Mutating a minibinder against a Pacificimonas flava WGR domain-containing protein

The target was a WGR domain-containing protein from Pacificimonas flava, possibly a single domain of it: MSANLPFKPLAFRACSENGRIARHYEIEASRDLFGGTIVETRWGRIGQRYRECRRFFPSEEEAAEYVRTILNRRAHAERRIGIPYRLF

The starting design was a 68-residue minibinder: SEAEYMIESFESLANEEKRPEYARLFRELAESVRAGRIDERFKRLLRRAAEVEDDYAEEFEQYLRLVQ

Co-folded model of the target and the binder:
Amino acid sequence: MSANLPFKPLAFRACSENGRIARHYEIEASRDLFGGTIVETRWGRIGQRYRECRRFFPSEEEAAEYVRTILNRRAHAERRIGIPYRLF
Amino acid sequence: SEAEYMIESFESLANEEKRPEYARLFRELAESVRAGRIDERFKRLLRRAAEVEDDYAEEFEQYLRLVQ
Repeated sequence: MSANLPFKPLAFRACSENGRIARHYEIEASRDLFGGTIVETRWGRIGQRYRECRRFFPSEEEAAEYVRTILNRRAHAERRIGIPYRLF
Repeated sequence: SEAEYMIESFESLANEEKRPEYARLFRELAESVRAGRIDERFKRLLRRAAEVEDDYAEEFEQYLRLVQ
């Protein structure tokens, strides 16, 4: 089992003091009945309807690589938007 | 609808953006969707948007797959 998969939901927010930036990001992994891994993400501006995506991966290794990629994007977002995502 | 979600996302990003050239990019993307203009110019602008807003790159890549 990969330690990098969020089988408990994780949520992050990047919020500026004046509210101009108010971003939400949420990710959860789950296992399907046939041994595959499902990664669900929800994101958008706080207070608006969130976007959702579900992706299926036949292996946990492939799912973990995907999860690492998308979490790294949030981990490096401060350079562009001026505030960090923080665990919510 | 997907078009409504795309417009909402682009306008939100435009409103966040302090750099006018990027705010204009996102507003042009929203207008193109609103007008139904999903052409090669739209795809070019969307690829540029993914470079500028790598935090939303997964969403923009998903849109590119849908319109190809």

The site was rich in arginine, with target R23, R45 and R51 on strands, R73, R74 and R80 in a helical region, and R20 in a loop. Among them lay the target's aromatic Y25, W43 and Y85. The binder faced this surface with helix 1, helix 4 and nearby loops. At the start, its E16, E53, D55, E58 and E61 formed salt bridges with arginines, while its Y56 and E59 rested against target W43.

All structures and outcomes here were computed, and nothing was measured in a laboratory. Each variant was made from the best design so far, called the working design, and compared with it.

1. S12D+V52I+E59F, spread over helices 1, 3 and 4, left predicted affinity about the same and was not kept. Binder F59 lay against target W43 and R51 but lacked the glutamate's hydrogen bond to W43. Binder I52 lost the valine's backbone hydrogen bond to target R80, and D12, like the serine, only grazed target R45 and Q48. New packing may have offset lost bonds, but the individual effects could not be separated.

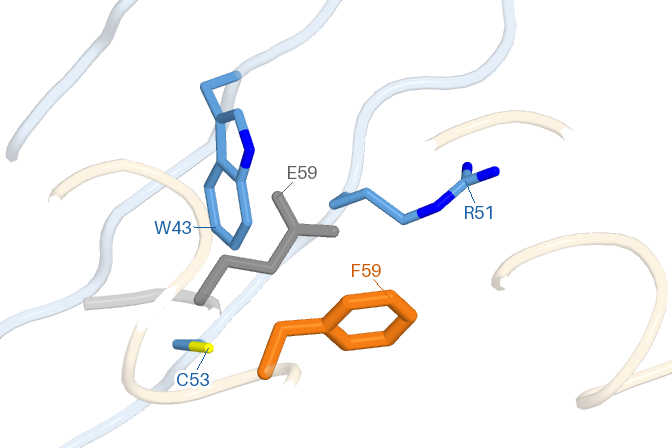
Binder E59F is shown with the old side chain in gray, the new one in orange, and target W43, R51 and C53 in blue. Throughout, dashed lines are the polar contacts of just the one model drawn; a bond that most other predictions lack is treated as absent in the text.

2. K18R, in the loop after helix 1, made little difference in silico and was set aside. Lysine and arginine both put a positive charge near target R20, so any repulsion presumably remained. Elsewhere, binder D55 traded its salt bridge to target R74 for one to R80.

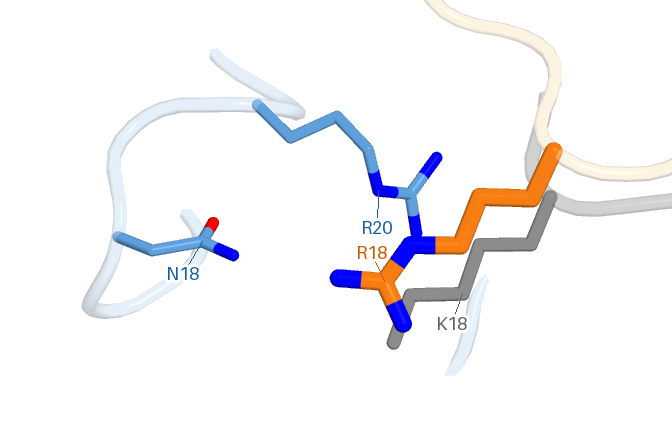
Binder K18R is shown with target N18 and R20.

3. E59M, in helix 4, was predicted to be tolerated, but brought no advantage and was not adopted. Methionine gave up the hydrogen bond to target W43 and packed against W43 and R51, while binder N15 and D55 gained backbone hydrogen bonds to target R20 and W43, respectively. Together with the phenylalanine variant, this suggested that position 59 did not need a charge.

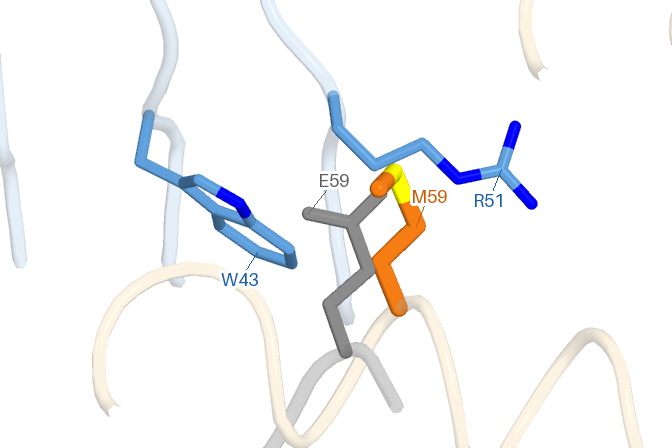
Binder E59M appears beside target W43 and R51.

4. E58R, also in helix 4, underperformed in silico and was dropped. The glutamate had formed salt bridges with target R73 and R74 and lain against I70 and R73. The variant could not be placed on the target reliably, so its contacts were unknown. Repulsion from a positive side chain among arginines was a plausible cause.

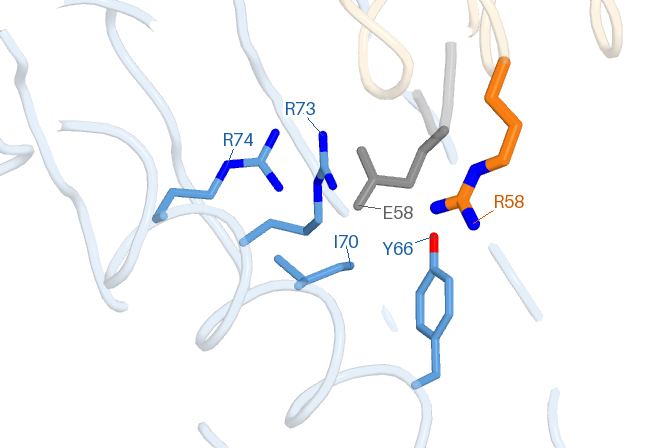
Binder E58R is drawn with target Y66, I70, R73 and R74.

5. S12N, in helix 1, gave a predicted gain and entered the working design. Serine had only brushed target R45 and Q48, whereas asparagine packed against R45 and hydrogen-bonded to Q48. Its amide reaches farther than a hydroxyl and, unlike the aspartate tried earlier, can donate hydrogen bonds, which may have suited Q48. Binder Y63 also gained a hydrogen bond and packing with target R51.

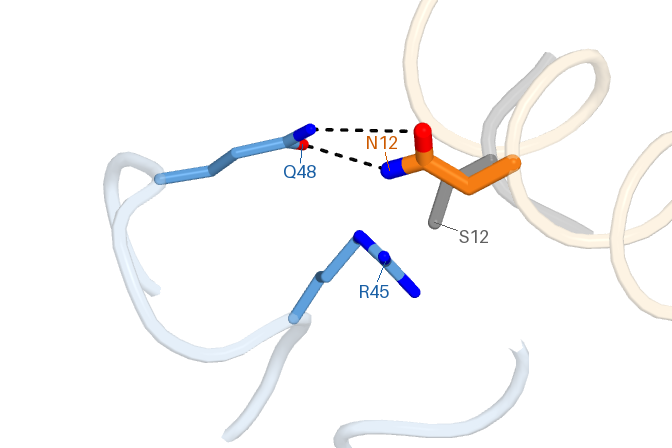
Binder S12N is shown with target R45 and Q48.

6. With Y56M, in the loop before helix 4, predicted affinity was lower, so tyrosine stayed. Its ring had touched target R23 and W43, but methionine retained only W43. A broad aromatic face probably fitted between arginine and tryptophan better than a narrow, flexible chain.

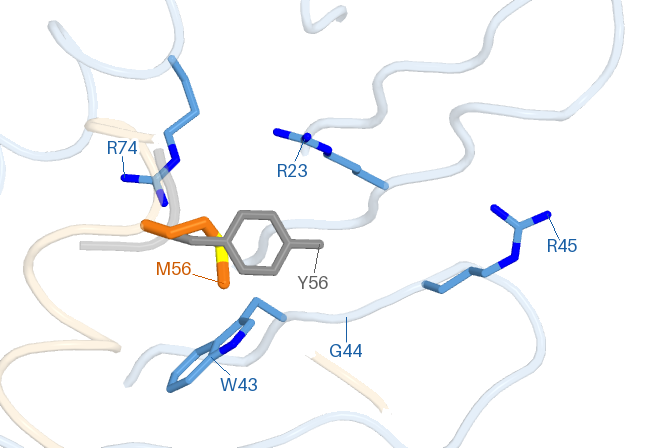
Binder Y56M appears with target R23, W43, G44, R45 and R74.

7. E17T+K18R+R44E was roughly neutral in silico and was not carried forward. In the binder loop after helix 1, residue 17 still skimmed target R20, and residue 18 still held a like charge beside it. Binder position 44, in helix 3, had no lasting target contact with either charge, suggesting that acidity added away from the interface offered little.

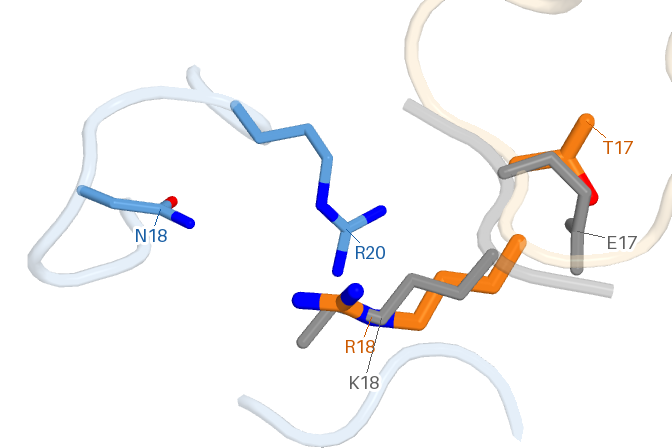
Binder K18R and E17T are drawn with target N18 and R20.

8. E8K, in helix 1, produced no clear predicted gain or loss, and the working design stood. Both side chains leaned on target Q48, although the variant lost the backbone hydrogen bond from binder V52 to target R80. The charge reversal was probably tolerated because glutamine is neutral and either long side chain could pack against it.

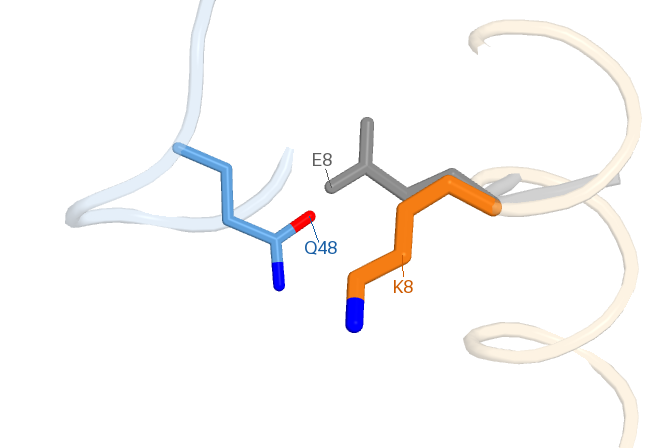
Binder E8K is shown beside target Q48.

9. A57P, at the start of helix 4, outperformed the working design in silico and was kept alongside S12N. Proline packed against target R73, which alanine had scarcely reached. Binder D54 gained a backbone hydrogen bond to target R73 and packing with R80, and binder Y56 reached target Y25. In exchange, binder V52 and E53 lost their bonds to target R80, and binder E58 left target I70. Proline often suits a helix's first turn, and its rigid backbone may have settled the preceding loop in a better arrangement.

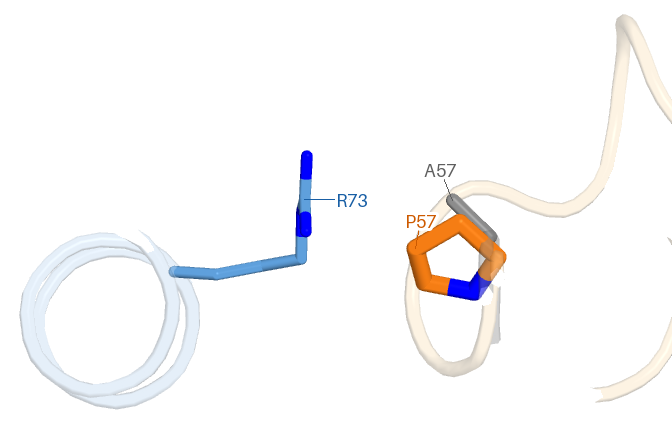
Binder A57P appears beside target R73.

10. N15S+E17T+L29M caused a large predicted loss and was discarded. Binder N15 in helix 1 and E17 in the following loop had made only glancing contact with target R20, and L29 in helix 2 had no persistent target partner. No dependable binding arrangement emerged for the variant. Those sparse earlier contacts did not explain the result, and no single mutation could be blamed.

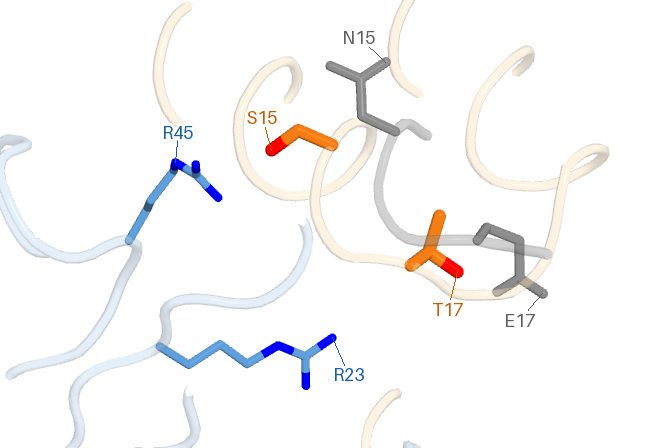
Binder N15S and E17T are shown with target R23 and R45.

11. R24A, in helix 2, left predicted affinity essentially unchanged and was not retained. Neither arginine nor alanine engaged the target consistently, so shortening this side chain apparently cost the interface nothing.

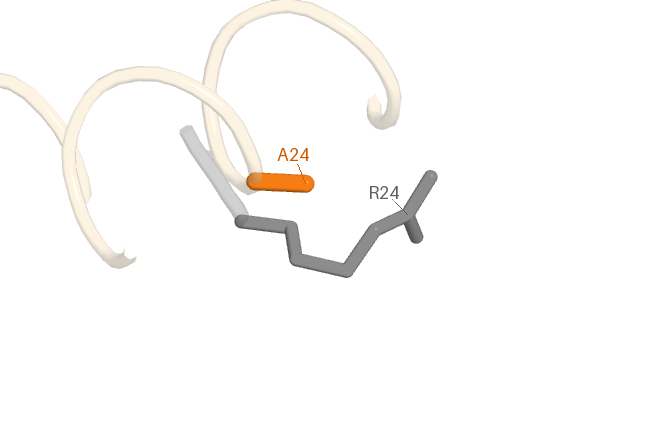
Binder R24A is shown with no target residue near enough to draw.

12. With E53L, in the loop before helix 4, the modelled interface deteriorated sharply, and the mutation was rejected. Glutamate had formed a salt bridge with target R23, whereas leucine found no stable partner. Also lost were the salt bridge from binder E16 to target R45 and the hydrogen bonds from binder D54 to target R73 and binder E58 to target T41. The charge pair may therefore have helped to align the wider interface.

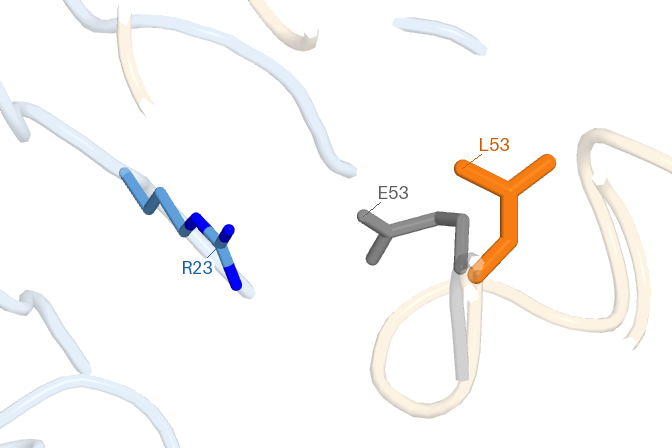
Binder E53L is drawn with target R23.

13. E16I, in helix 1, was predicted to be severely damaging and was not kept. Glutamate had rested against target I21 while forming salt bridges with R23 and R45. Isoleucine might suit a nonpolar neighbour such as I21, but it cannot pair with arginine's charge. Losing those bridges was the likely cause, though the variant's placement was too uncertain to reveal new contacts.

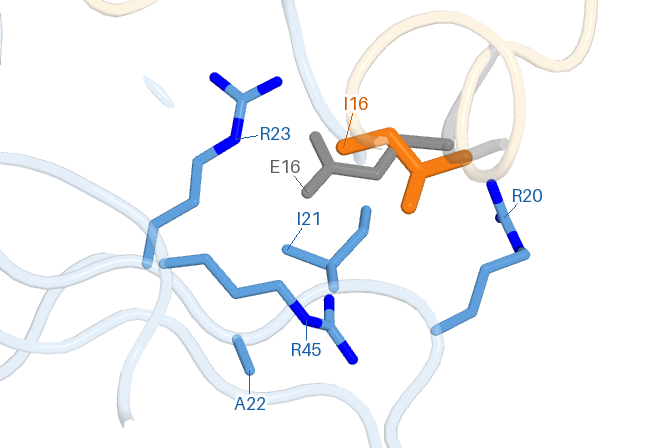
Binder E16I is overlaid on the working design's pose, with target R20, I21, A22, R23 and R45.

14. With E17T+R34K+Y63F, predicted affinity was higher, and all three mutations joined the working design. Binder loop residue 17 still only grazed target R20, residue 34 in helix 2 stayed off the interface, and residue 63 in helix 4 lost its faint contact with target R51. Elsewhere, binder D54 went from packing against target R80 to forming a salt bridge with it, and binder Q62 met target W43. Binder Y5 lost a hydrogen bond to the backbone of target R49, and binder N12 lost its packing with target R45. The benefit seemed indirect and could not be assigned to any one mutation.

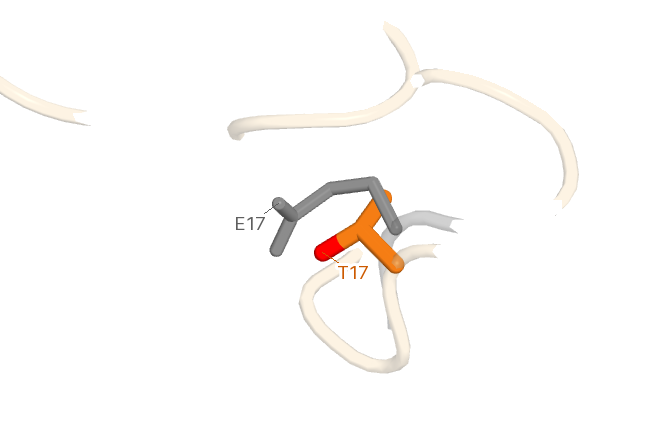
Binder E17T is shown with no target residue close enough to include.

15. N15S+K18R+Y56M underperformed by a wide margin in silico, leaving the working design unchanged. In helix 1, binder S15 lacked the backbone hydrogen bond that N15 now made to target R20, while loop residue 18 kept a like charge near that arginine. In the loop before helix 4, M56 still touched target Y25 and W43 but lost the tyrosine's packing with R23 and G44 and its hydrogen bond to the G44 backbone. The earlier result made Y56M a suspect, although this variant did not isolate it.

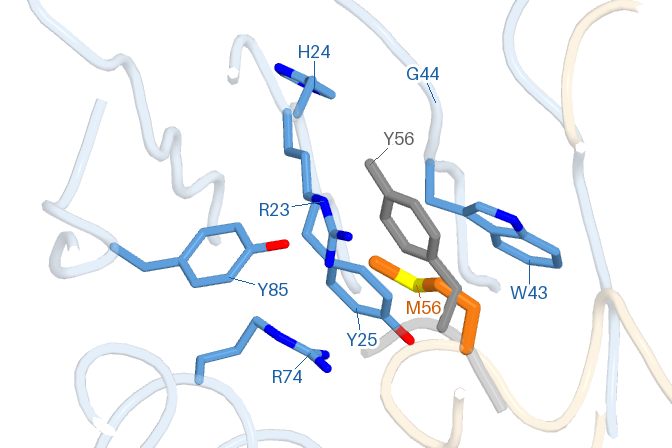
Binder Y56M is drawn among target residues including R23, Y25, W43 and G44.

16. Y56M alone gave a large predicted loss and was again discarded. Methionine held on to target R23 and W43 but lost Y25 and G44, including the backbone hydrogen bond. Binder E16 also lost its salt bridge to target R45, and binder E58 its contacts with target T41 and C53. This mutation was thus sufficient for a severe setback. It cost more than in variant 6, perhaps because the tyrosine had since become more extensively engaged.

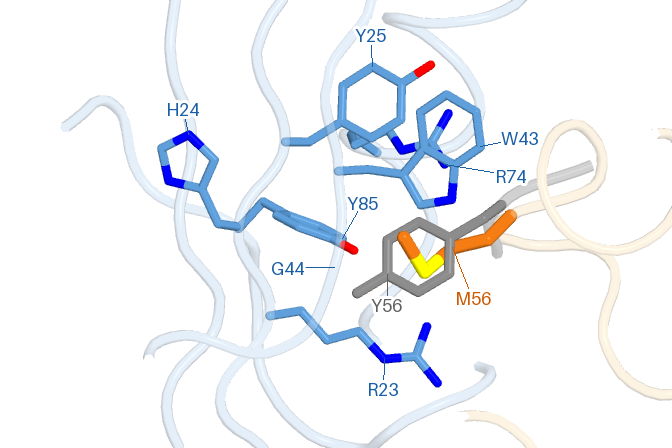
Binder Y56M appears with target R23, H24, Y25, W43, G44, R74 and Y85.

17. E16A, in helix 1, made predicted affinity far lower, and glutamate was retained. The variant yielded no trustworthy model of the complex. Alanine is short and uncharged, so it could not replace the salt bridges to target R23 and R45. Since both a small and a bulky nonpolar residue had fared badly here, the missing carboxylate was a likelier explanation than crowding.

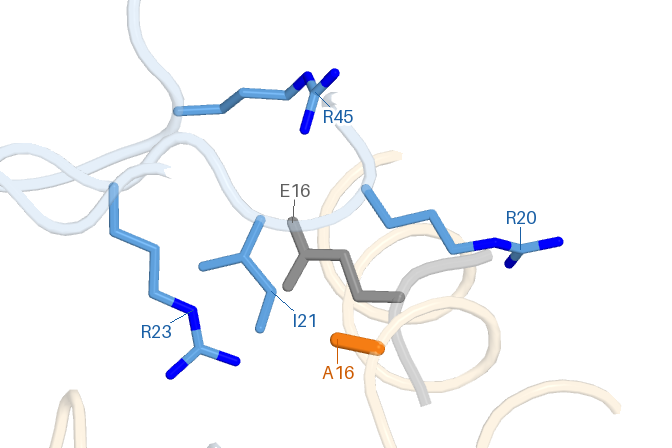
Binder E16A is shown with target R20, I21, R23 and R45.

18. E58L, in helix 4, was predicted to be highly damaging and was not adopted. By now the glutamate had exchanged its original arginine partners for hydrogen bonds to target Y25 and T41 and packing against Y25, W43 and C53. Leucine offers nonpolar bulk but no side-chain hydrogen bonds, which probably explained the loss, although the variant could not be positioned with confidence.

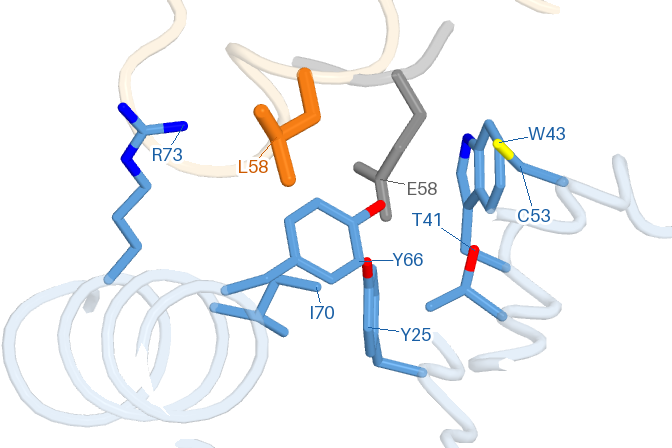
Binder E58L is drawn among target residues including Y25, T41, W43 and C53.

The best design was variant 14, carrying S12N+E17T+R34K+A57P+Y63F. It far outperformed the starting design in silico, and its interface was modelled with confidence.

Its sequence was: SEAEYMIESFENLANETKRPEYARLFRELAESVKAGRIDERFKRLLRRAAEVEDDYPEEFEQFLRLVQ

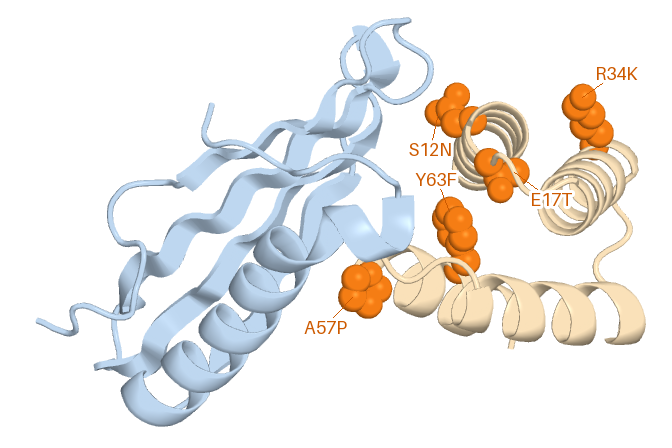
The whole final complex is shown with the target in pale blue, the binder in pale orange, and side chains that differ from the start as orange spheres.

For this target, the predictions favored acidic side chains placed directly against its arginines. Binder E16 paired with target R23 and R45, and binder E53 with R23, and neither tolerated the nonpolar replacements tried. Binder D54 bridged to target R73 and R80, and binder D55 to target R23, R74 and R80, though neither aspartate was tested by mutation. At the target's aromatic patch, the models preferred tyrosine at binder position 56 and glutamate at 58, each combining packing with hydrogen bonds. They also favored proline at binder position 57, against target R73, and asparagine at 12, within reach of target Q48.

Binder positions 8, 18, 24 and 59 accepted the single substitutions tried without a predicted gain. The changes to avoid, according to the predictions, were removing the carboxylate at 16, 53 or 58, putting a positive charge at 58, and trading the tyrosine at 56 for a flexible methionine.